# Side-chain replacements in a minibinder against a HicB-like antitoxin

The target was a bacterial protein containing a HicB-like antitoxin domain.

Target sequence: MHYRAVIKRTDDWWIGWLVDLPGVNAQERTREELLESLREGARDMLETEVPFEPGFEMEKVEVPEPEWVFK

Starting binder sequence: GIEEARARLEEVFARPGDEEALKELVEVLEELAEMAEEAGLPAMARFFRRTAETYSKGPLWGDPDVPMEDLARALRRLVRALEETIRRQQ

This is the structural model for those sequences.
Amino acid sequence: MHYRAVIKRTDDWWIGWLVDLPGVNAQERTREELLESLREGARDMLETEVPFEPGFEMEKVEVPEPEWVFK
Amino acid sequence: GIEEARARLEEVFARPGDEEALKELVEVLEELAEMAEEAGLPAMARFFRRTAETYSKGPLWGDPDVPMEDLARALRRLVRALEETIRRQQ
């Protein structure tokens, strides 16, 4: 699954966040470290999304990759 | 407890860029991480700790381009899930 990251350089930092996974933000000294931190934050967030409400069901929904993934 | 942590988070996100609010954010996230670990939610605990570590350094807290409301919304959702998990264990 691909997530879109917005990234920028500010002074000695690379900062960024995932547009497709709100709340996953990061900052690191290098661009590559930033991307890794965003991947790790995304993994932690996605592993945490488990409903606990009685009477609710969980189901997987397949979504085709959007066109921008192939450019 | 967890209700107090929720209130502290709301107060923190009313003051983005404030240095004292940042210290409070880090402290609350670390407390929430401990609660999540005790409740059997290690991924949630890692997210809380990662967020605390991320914001304890660098310029994110005060940067006007960073979508702080998205983080606040995500944290509210996670705290509610944590609260529900704890309630069901009682």

All structures and outcomes were computed rather than measured, with each effect judged by comparing how the predicted interfaces scored.

## Candidate 1: T54F

T54F was predicted to be tolerated, with no real gain, so the starting design remained the incumbent. In binder helix 3, the threonine had rested against target A26 and Q27, with a backbone hydrogen bond to Q27. Phenylalanine kept all of this and reached target N25, while binder K57 lost its backbone bond to Q27. There appeared to be room for a ring, but little reward.

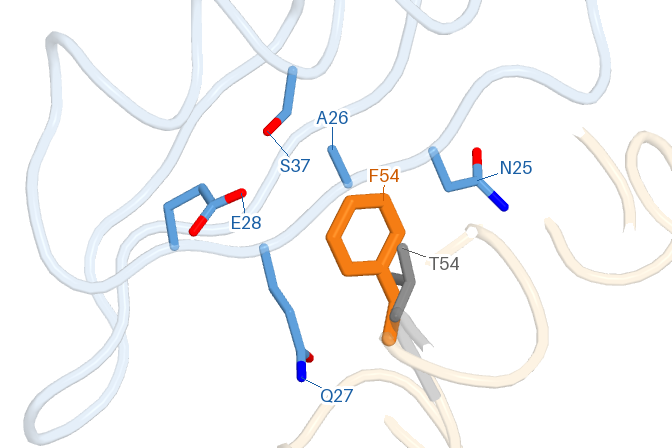
T54F beside target N25, A26 and Q27, with the old side chain gray, the new one orange and target residues blue. In every panel, a dashed line is a polar contact in that particular model; a bond that most other predictions lack is treated as absent in the text.

## Candidate 2: K57N/L60I/P67V

K57N/L60I/P67V was predicted to bind about as well as the incumbent and was not kept. The original residues had touched target W13, I15, W17, A26 and Q27, whereas their replacements made glancing contact at most. The binder shifted, however, bringing its F47 against target G23 and its Y55 and P59 to target Q27, which may have compensated.

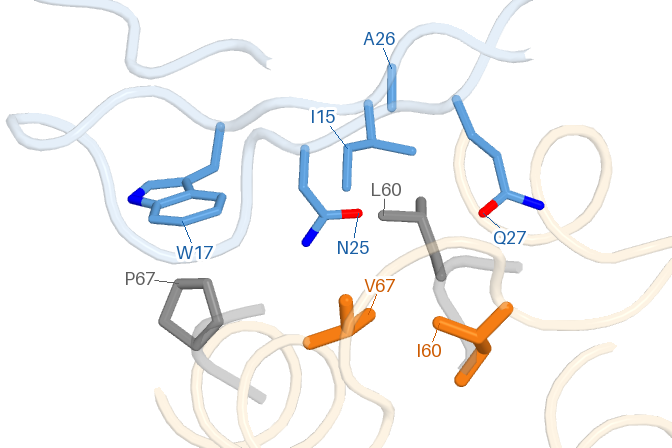
L60I and P67V with target I15, W17, N25 and Q27.

## Candidate 3: G58M/V66E/P67W

G58M/V66E/P67W was predicted to be severely damaging. Binder V66 and P67, in helix 4, had both lain against target W17, while loop residue G58 only grazed the target. A charge and a bulky ring might disrupt that packing, but the candidate could not be placed reliably, leaving the cause unresolved.

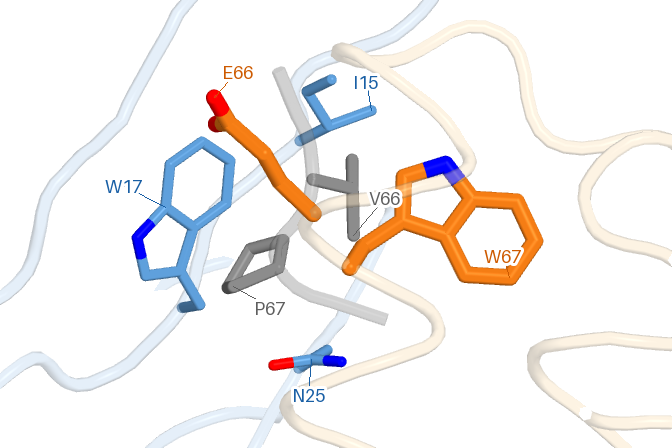
V66E and P67W overlaid on the incumbent's pose, near target I15, W17 and N25.

## Candidate 4: R46N/K57L/R88S

R46N/K57L/R88S was expected to hurt binding. In helix 3, position 46 lost salt bridges to target D44 and E47, and position 57 loosened its hold on target W13 and Q27. In helix 4, serine gave up the arginine's contacts with target F52, E53 and P54. Any of these losses could have contributed.

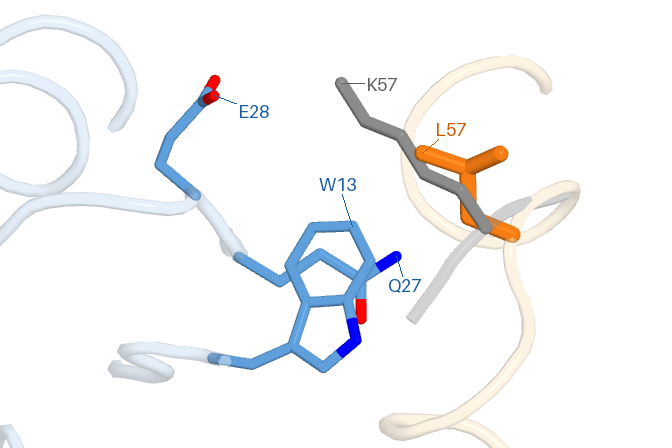
K57L beside target W13, Q27 and E28.

## Candidate 5: L60F

With L60F, the design was predicted to bind worse. This loop leucine had nestled against target I15, A26 and Q27. The ring kept those partners and added W17 and N25, but binder V66 lost target W17, and binder F47 lost target D44. The larger side chain may have gained its contacts at the expense of others.

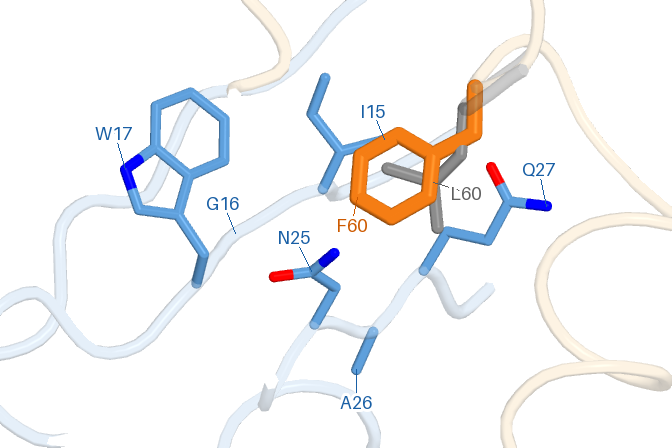
L60F among target I15, W17, N25, A26 and Q27.

## Candidate 6: F47R/R50V/D65I

F47R/R50V/D65I was far inferior by the score, and its pose was uncertain. In helix 3, F47 had covered target D44 and M45, and R50 had paired with target E40 and D44; binder D65 had paired with target K8. Putting a charge by the methionine while removing those salt bridges was plausibly too much at once.

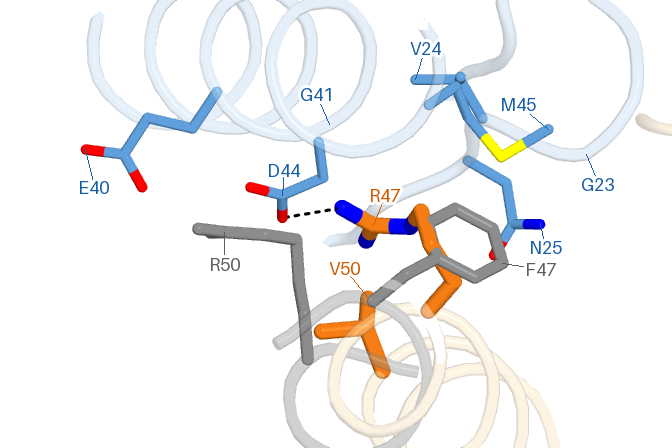
F47R and R50V with target V24, E40, D44 and M45.

## Candidate 7: R46W

On its own, R46W was predicted to impair binding. The arginine had bridged D44 and E47 on the target helix, whereas tryptophan merely brushed D44. A bulky, neutral ring seemed a poor match for this acidic surface.

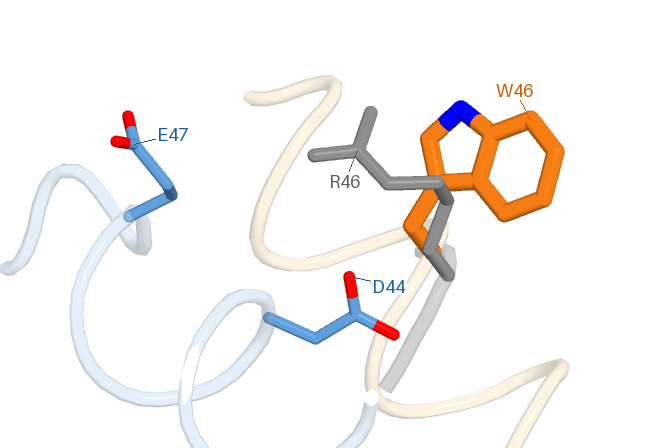
R46W opposite target D44 and E47.

## Candidate 8: L41Y/F47Y/P67Y

The three tyrosines of L41Y/F47Y/P67Y were expected to hurt. Binder loop position 41 traded target F52 for E49, and position 67 left target W17. Binder Y47 kept target M45 and hydrogen-bonded to the backbone of G23, but the pose moved and binder P59 lost target W13 and I15. The new bond apparently did not repay the lost packing.

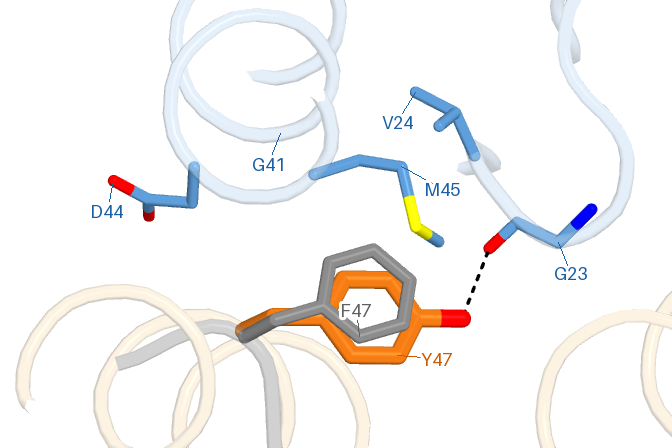
F47Y near target G23, V24, D44 and M45.

## Candidate 9: R46D/Y55F

R46D/Y55F was level with the incumbent by the score and was not adopted. Aspartate replaced the salt bridges with a like charge near target D44, while position 55, also in helix 3, exchanged a hydrogen bond to target N25 for packing. The contacts did not explain the tie: either F55 compensated, or the R46 bridges mattered less than they appeared to.

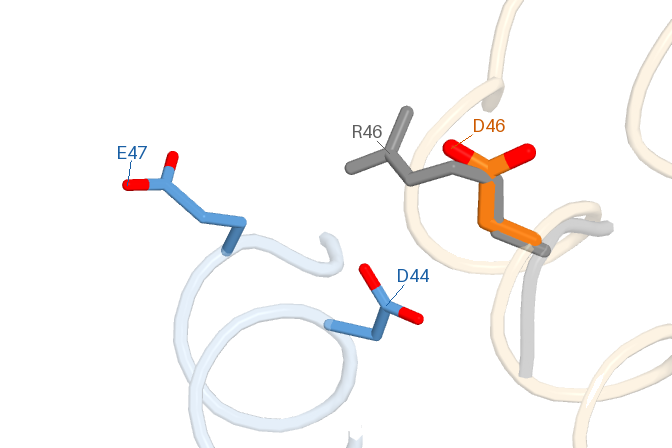
R46D opposite target D44 and E47.

## Candidate 10: R50E/T54H

R50E/T54H was predicted to bind far worse, and no dependable pose emerged. Glutamate put a negative charge where binder R50 had met target E40 and D44. Since position 54 had already accepted a ring, repulsion was the likelier cause, although neither replacement was tested alone.

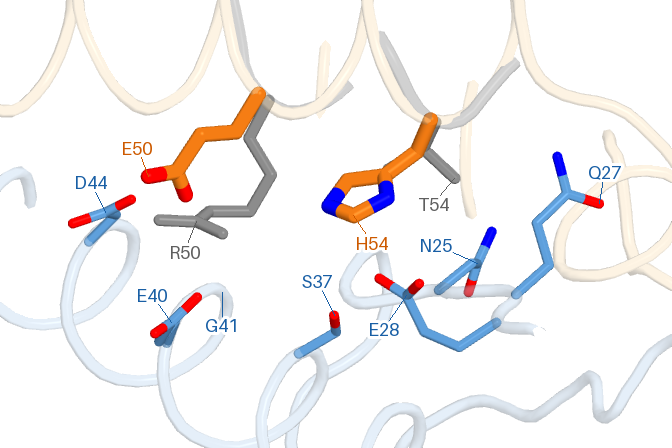
R50E and T54H overlaid on the incumbent's pose, with target Q27, E40 and D44.

## Candidate 11: F47L/D65F

Predicted binding was worse with F47L/D65F. Leucine retained the contacts of binder F47 with target D44 and M45, though perhaps filling the space less well. In helix 4, F65 gave up a salt bridge to target K8 and only skimmed K8 and W17 in return.

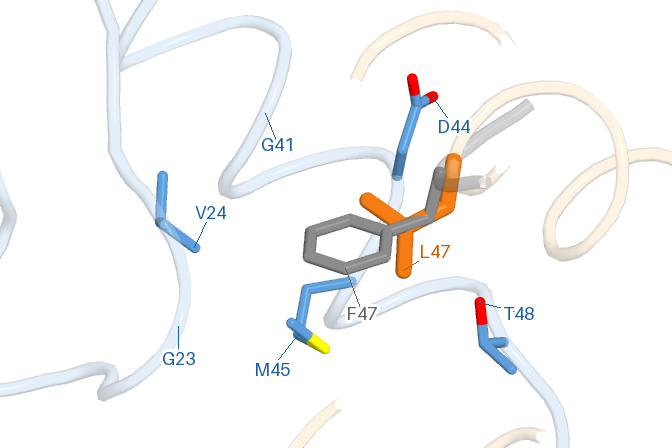
F47L among target V24, D44, M45 and T48.

## Candidate 12: P64R

P64R was predicted to improve binding and became the incumbent. Neither residue at this loop position touched the target consistently, so direct contacts offered no explanation. Removing proline's backbone constraint may have let the loop settle differently.

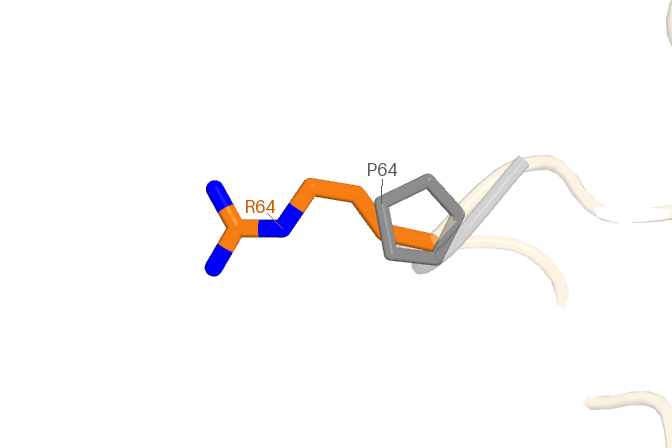
P64R, with no target residue near enough to be drawn.

## Candidate 13: E37R/L60E

Added to the P64R incumbent, E37R/L60E was predicted to be strongly damaging. Position 37, in binder helix 2, had no lasting target contact before or after. Binder L60 had been leaning on target Q27, and glutamate reached T10 and W13 as well. The cost may have come from partly burying a carboxylate without a countercharge.

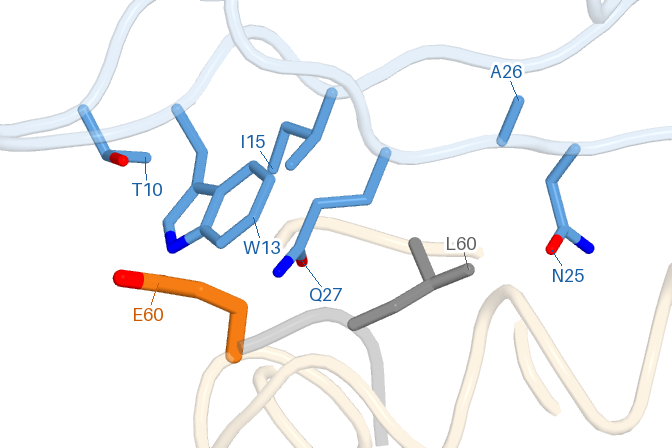
L60E with target T10, W13, I15 and Q27.

## Candidate 14: K57L/A74L

K57L/A74L was expected to hurt badly. In this incumbent, binder K57 lay on target W13 and formed a salt bridge with E28; leucine lost the bridge and most of the packing. In helix 4, L74 pressed against target G23 and M45, which alanine had scarcely reached. Crowding there was possible, but could not be separated from the change at 57.

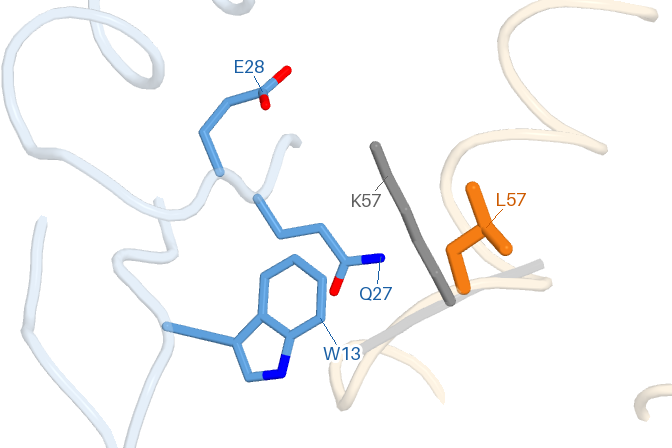
K57L near target W13, Q27 and E28.

## Candidate 15: P59R

By the score, P59R was far inferior. The loop proline had only grazed target Q27, whereas arginine gained a salt bridge to target D11, packing against W13 and a backbone hydrogen bond to Q27. These gains did not account for the result; perhaps the proline held the loop in a useful shape.

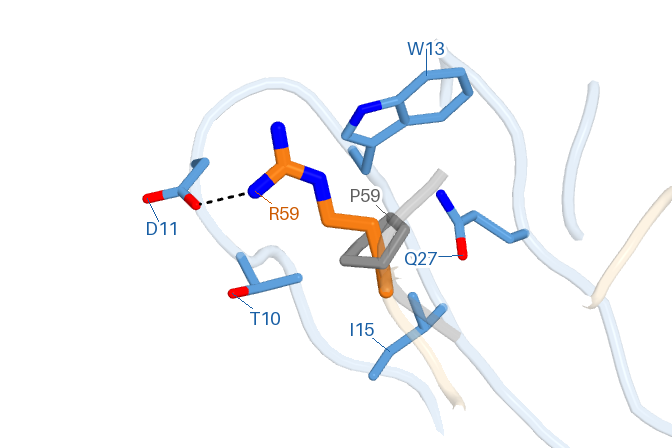
P59R beside target D11, W13 and Q27.

## Candidate 16: L60S

L60S was predicted to impair binding. Serine lost the leucine's contact with target Q27 and found no other, although binder T54 and P59 now touched Q27. A small polar side chain presumably left this strand surface poorly covered.

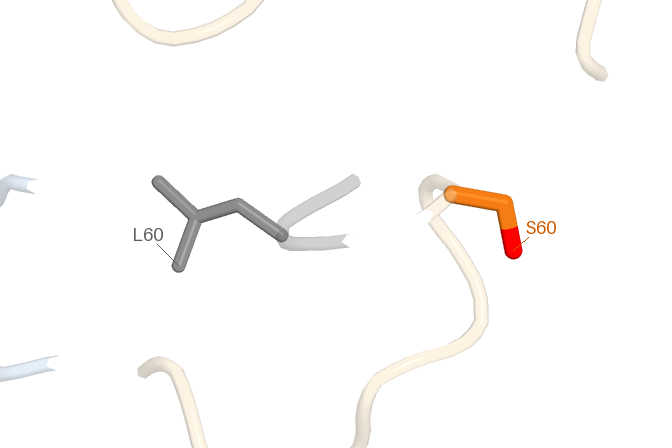
L60S with the old binder overlaid on the new pose, and no target residue near enough to be drawn.

## Candidate 17: E53R/W61L/D70E

E53R/W61L/D70E was predicted to be advantageous, and all three replacements joined P64R in the incumbent. Binder positions 53 and 61 had lacked stable contacts; now R53, in helix 3, formed a salt bridge with target E28, and loop residue L61 settled against target W17. In helix 4, E70 kept the aspartate's contact with target P22. Both the charge pair and the nonpolar packing were plausible contributors.

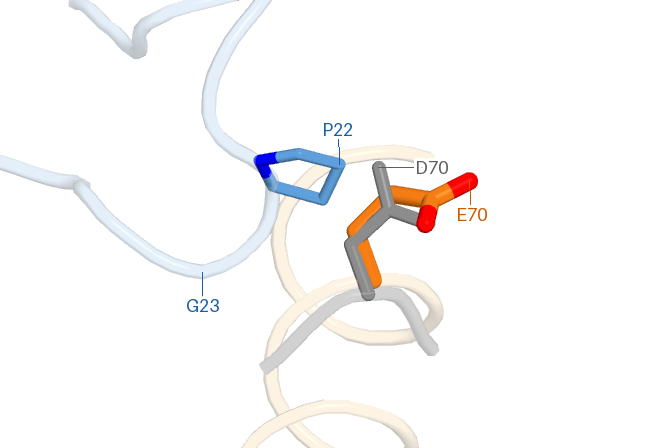
D70E next to target P22 and G23.

## Candidate 18: K57L/G62W

K57L/G62W was predicted to bind better, and both replacements were carried forward. Leucine gave up the lysine's salt bridge to target E28 and hydrogen bond to Q27, but stayed against W13 and Q27. Loop residue W62 made no persistent contact, yet binder L60 gained target W13 and binder L61 gained target A26. Unlike the earlier K57L candidates, this one had R53 to pair with target E28, which may have made the lysine dispensable. The gain could not be assigned to either replacement alone.

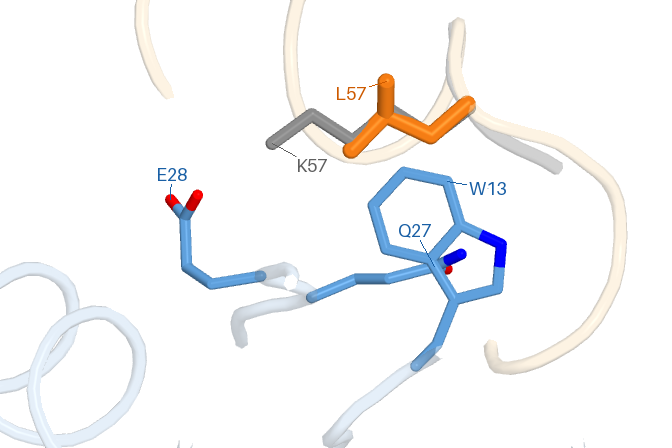
K57L with target W13, Q27 and E28.

## Candidate 19: M44A/A81K

M44A/A81K was predicted to impair binding sharply, so the incumbent stood. In helix 3, alanine preserved the methionine's packing and backbone hydrogen bond with target T48, while position 81 remained marginal, brushing T48 instead of target V50 and P51. Along binder helix 4, however, L78, E84 and R88 lost contacts with target M45, P51 and F52, respectively, suggesting that this helix sat less well.

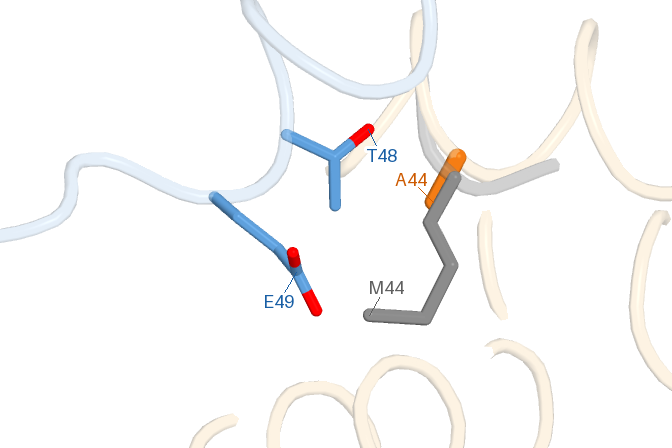
M44A beside target T48 and E49.

## The design with E53R/K57L/W61L/G62W/P64R/D70E

Candidate 18 was the best overall. It was predicted to bind far better than the starting design, with a confidently modelled interface in which binder R64 now lay against target I15 and W17.

Final binder sequence: GIEEARARLEEVFARPGDEEALKELVEVLEELAEMAEEAGLPAMARFFRRTARTYSLGPLLWDRDVPMEELARALRRLVRALEETIRRQQ

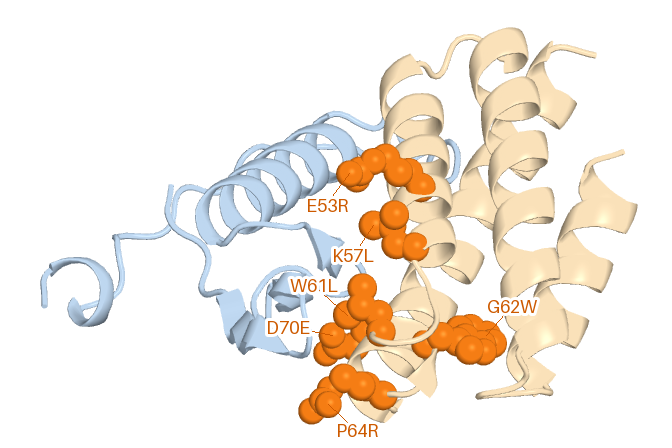
The final complex, with the target pale blue, the binder pale orange and side chains that differ from the start as orange spheres.

## What the predictions favored

Against the target's acidic residues, the predictions favored arginines on binder helix 3: R50 for target E40 and D44, R46 for D44 and E47, and R53 for E28. Positions 50 and 53 were changed only in combinations, and the charge at 46 was dispensable alongside Y55F. Nonpolar side chains completed this face, with binder F47 and L78 on target M45 and binder M44 on target T48. Every candidate that replaced F47 fared worse, though each carried other replacements.

Across target W13, I15, W17 and Q27, the favored cover was mostly aliphatic: binder leucines at 57, 60 and 61, with V66 and P67. Leucine at 57 was part of a gain only with R53 and W62 present. In the binder loop, proline was preferred to arginine at 59, and the reverse held at 64.

The predictions disfavored phenylalanine or serine at binder position 60 and tryptophan at 46. They also went against combinations that put glutamate at 50, 60 or 66, placed aromatic rings at 67, or enlarged A74 or A81. Extra contacts alone were a poor guide, since L60F and P59R each touched more of the target and were still predicted to bind worse.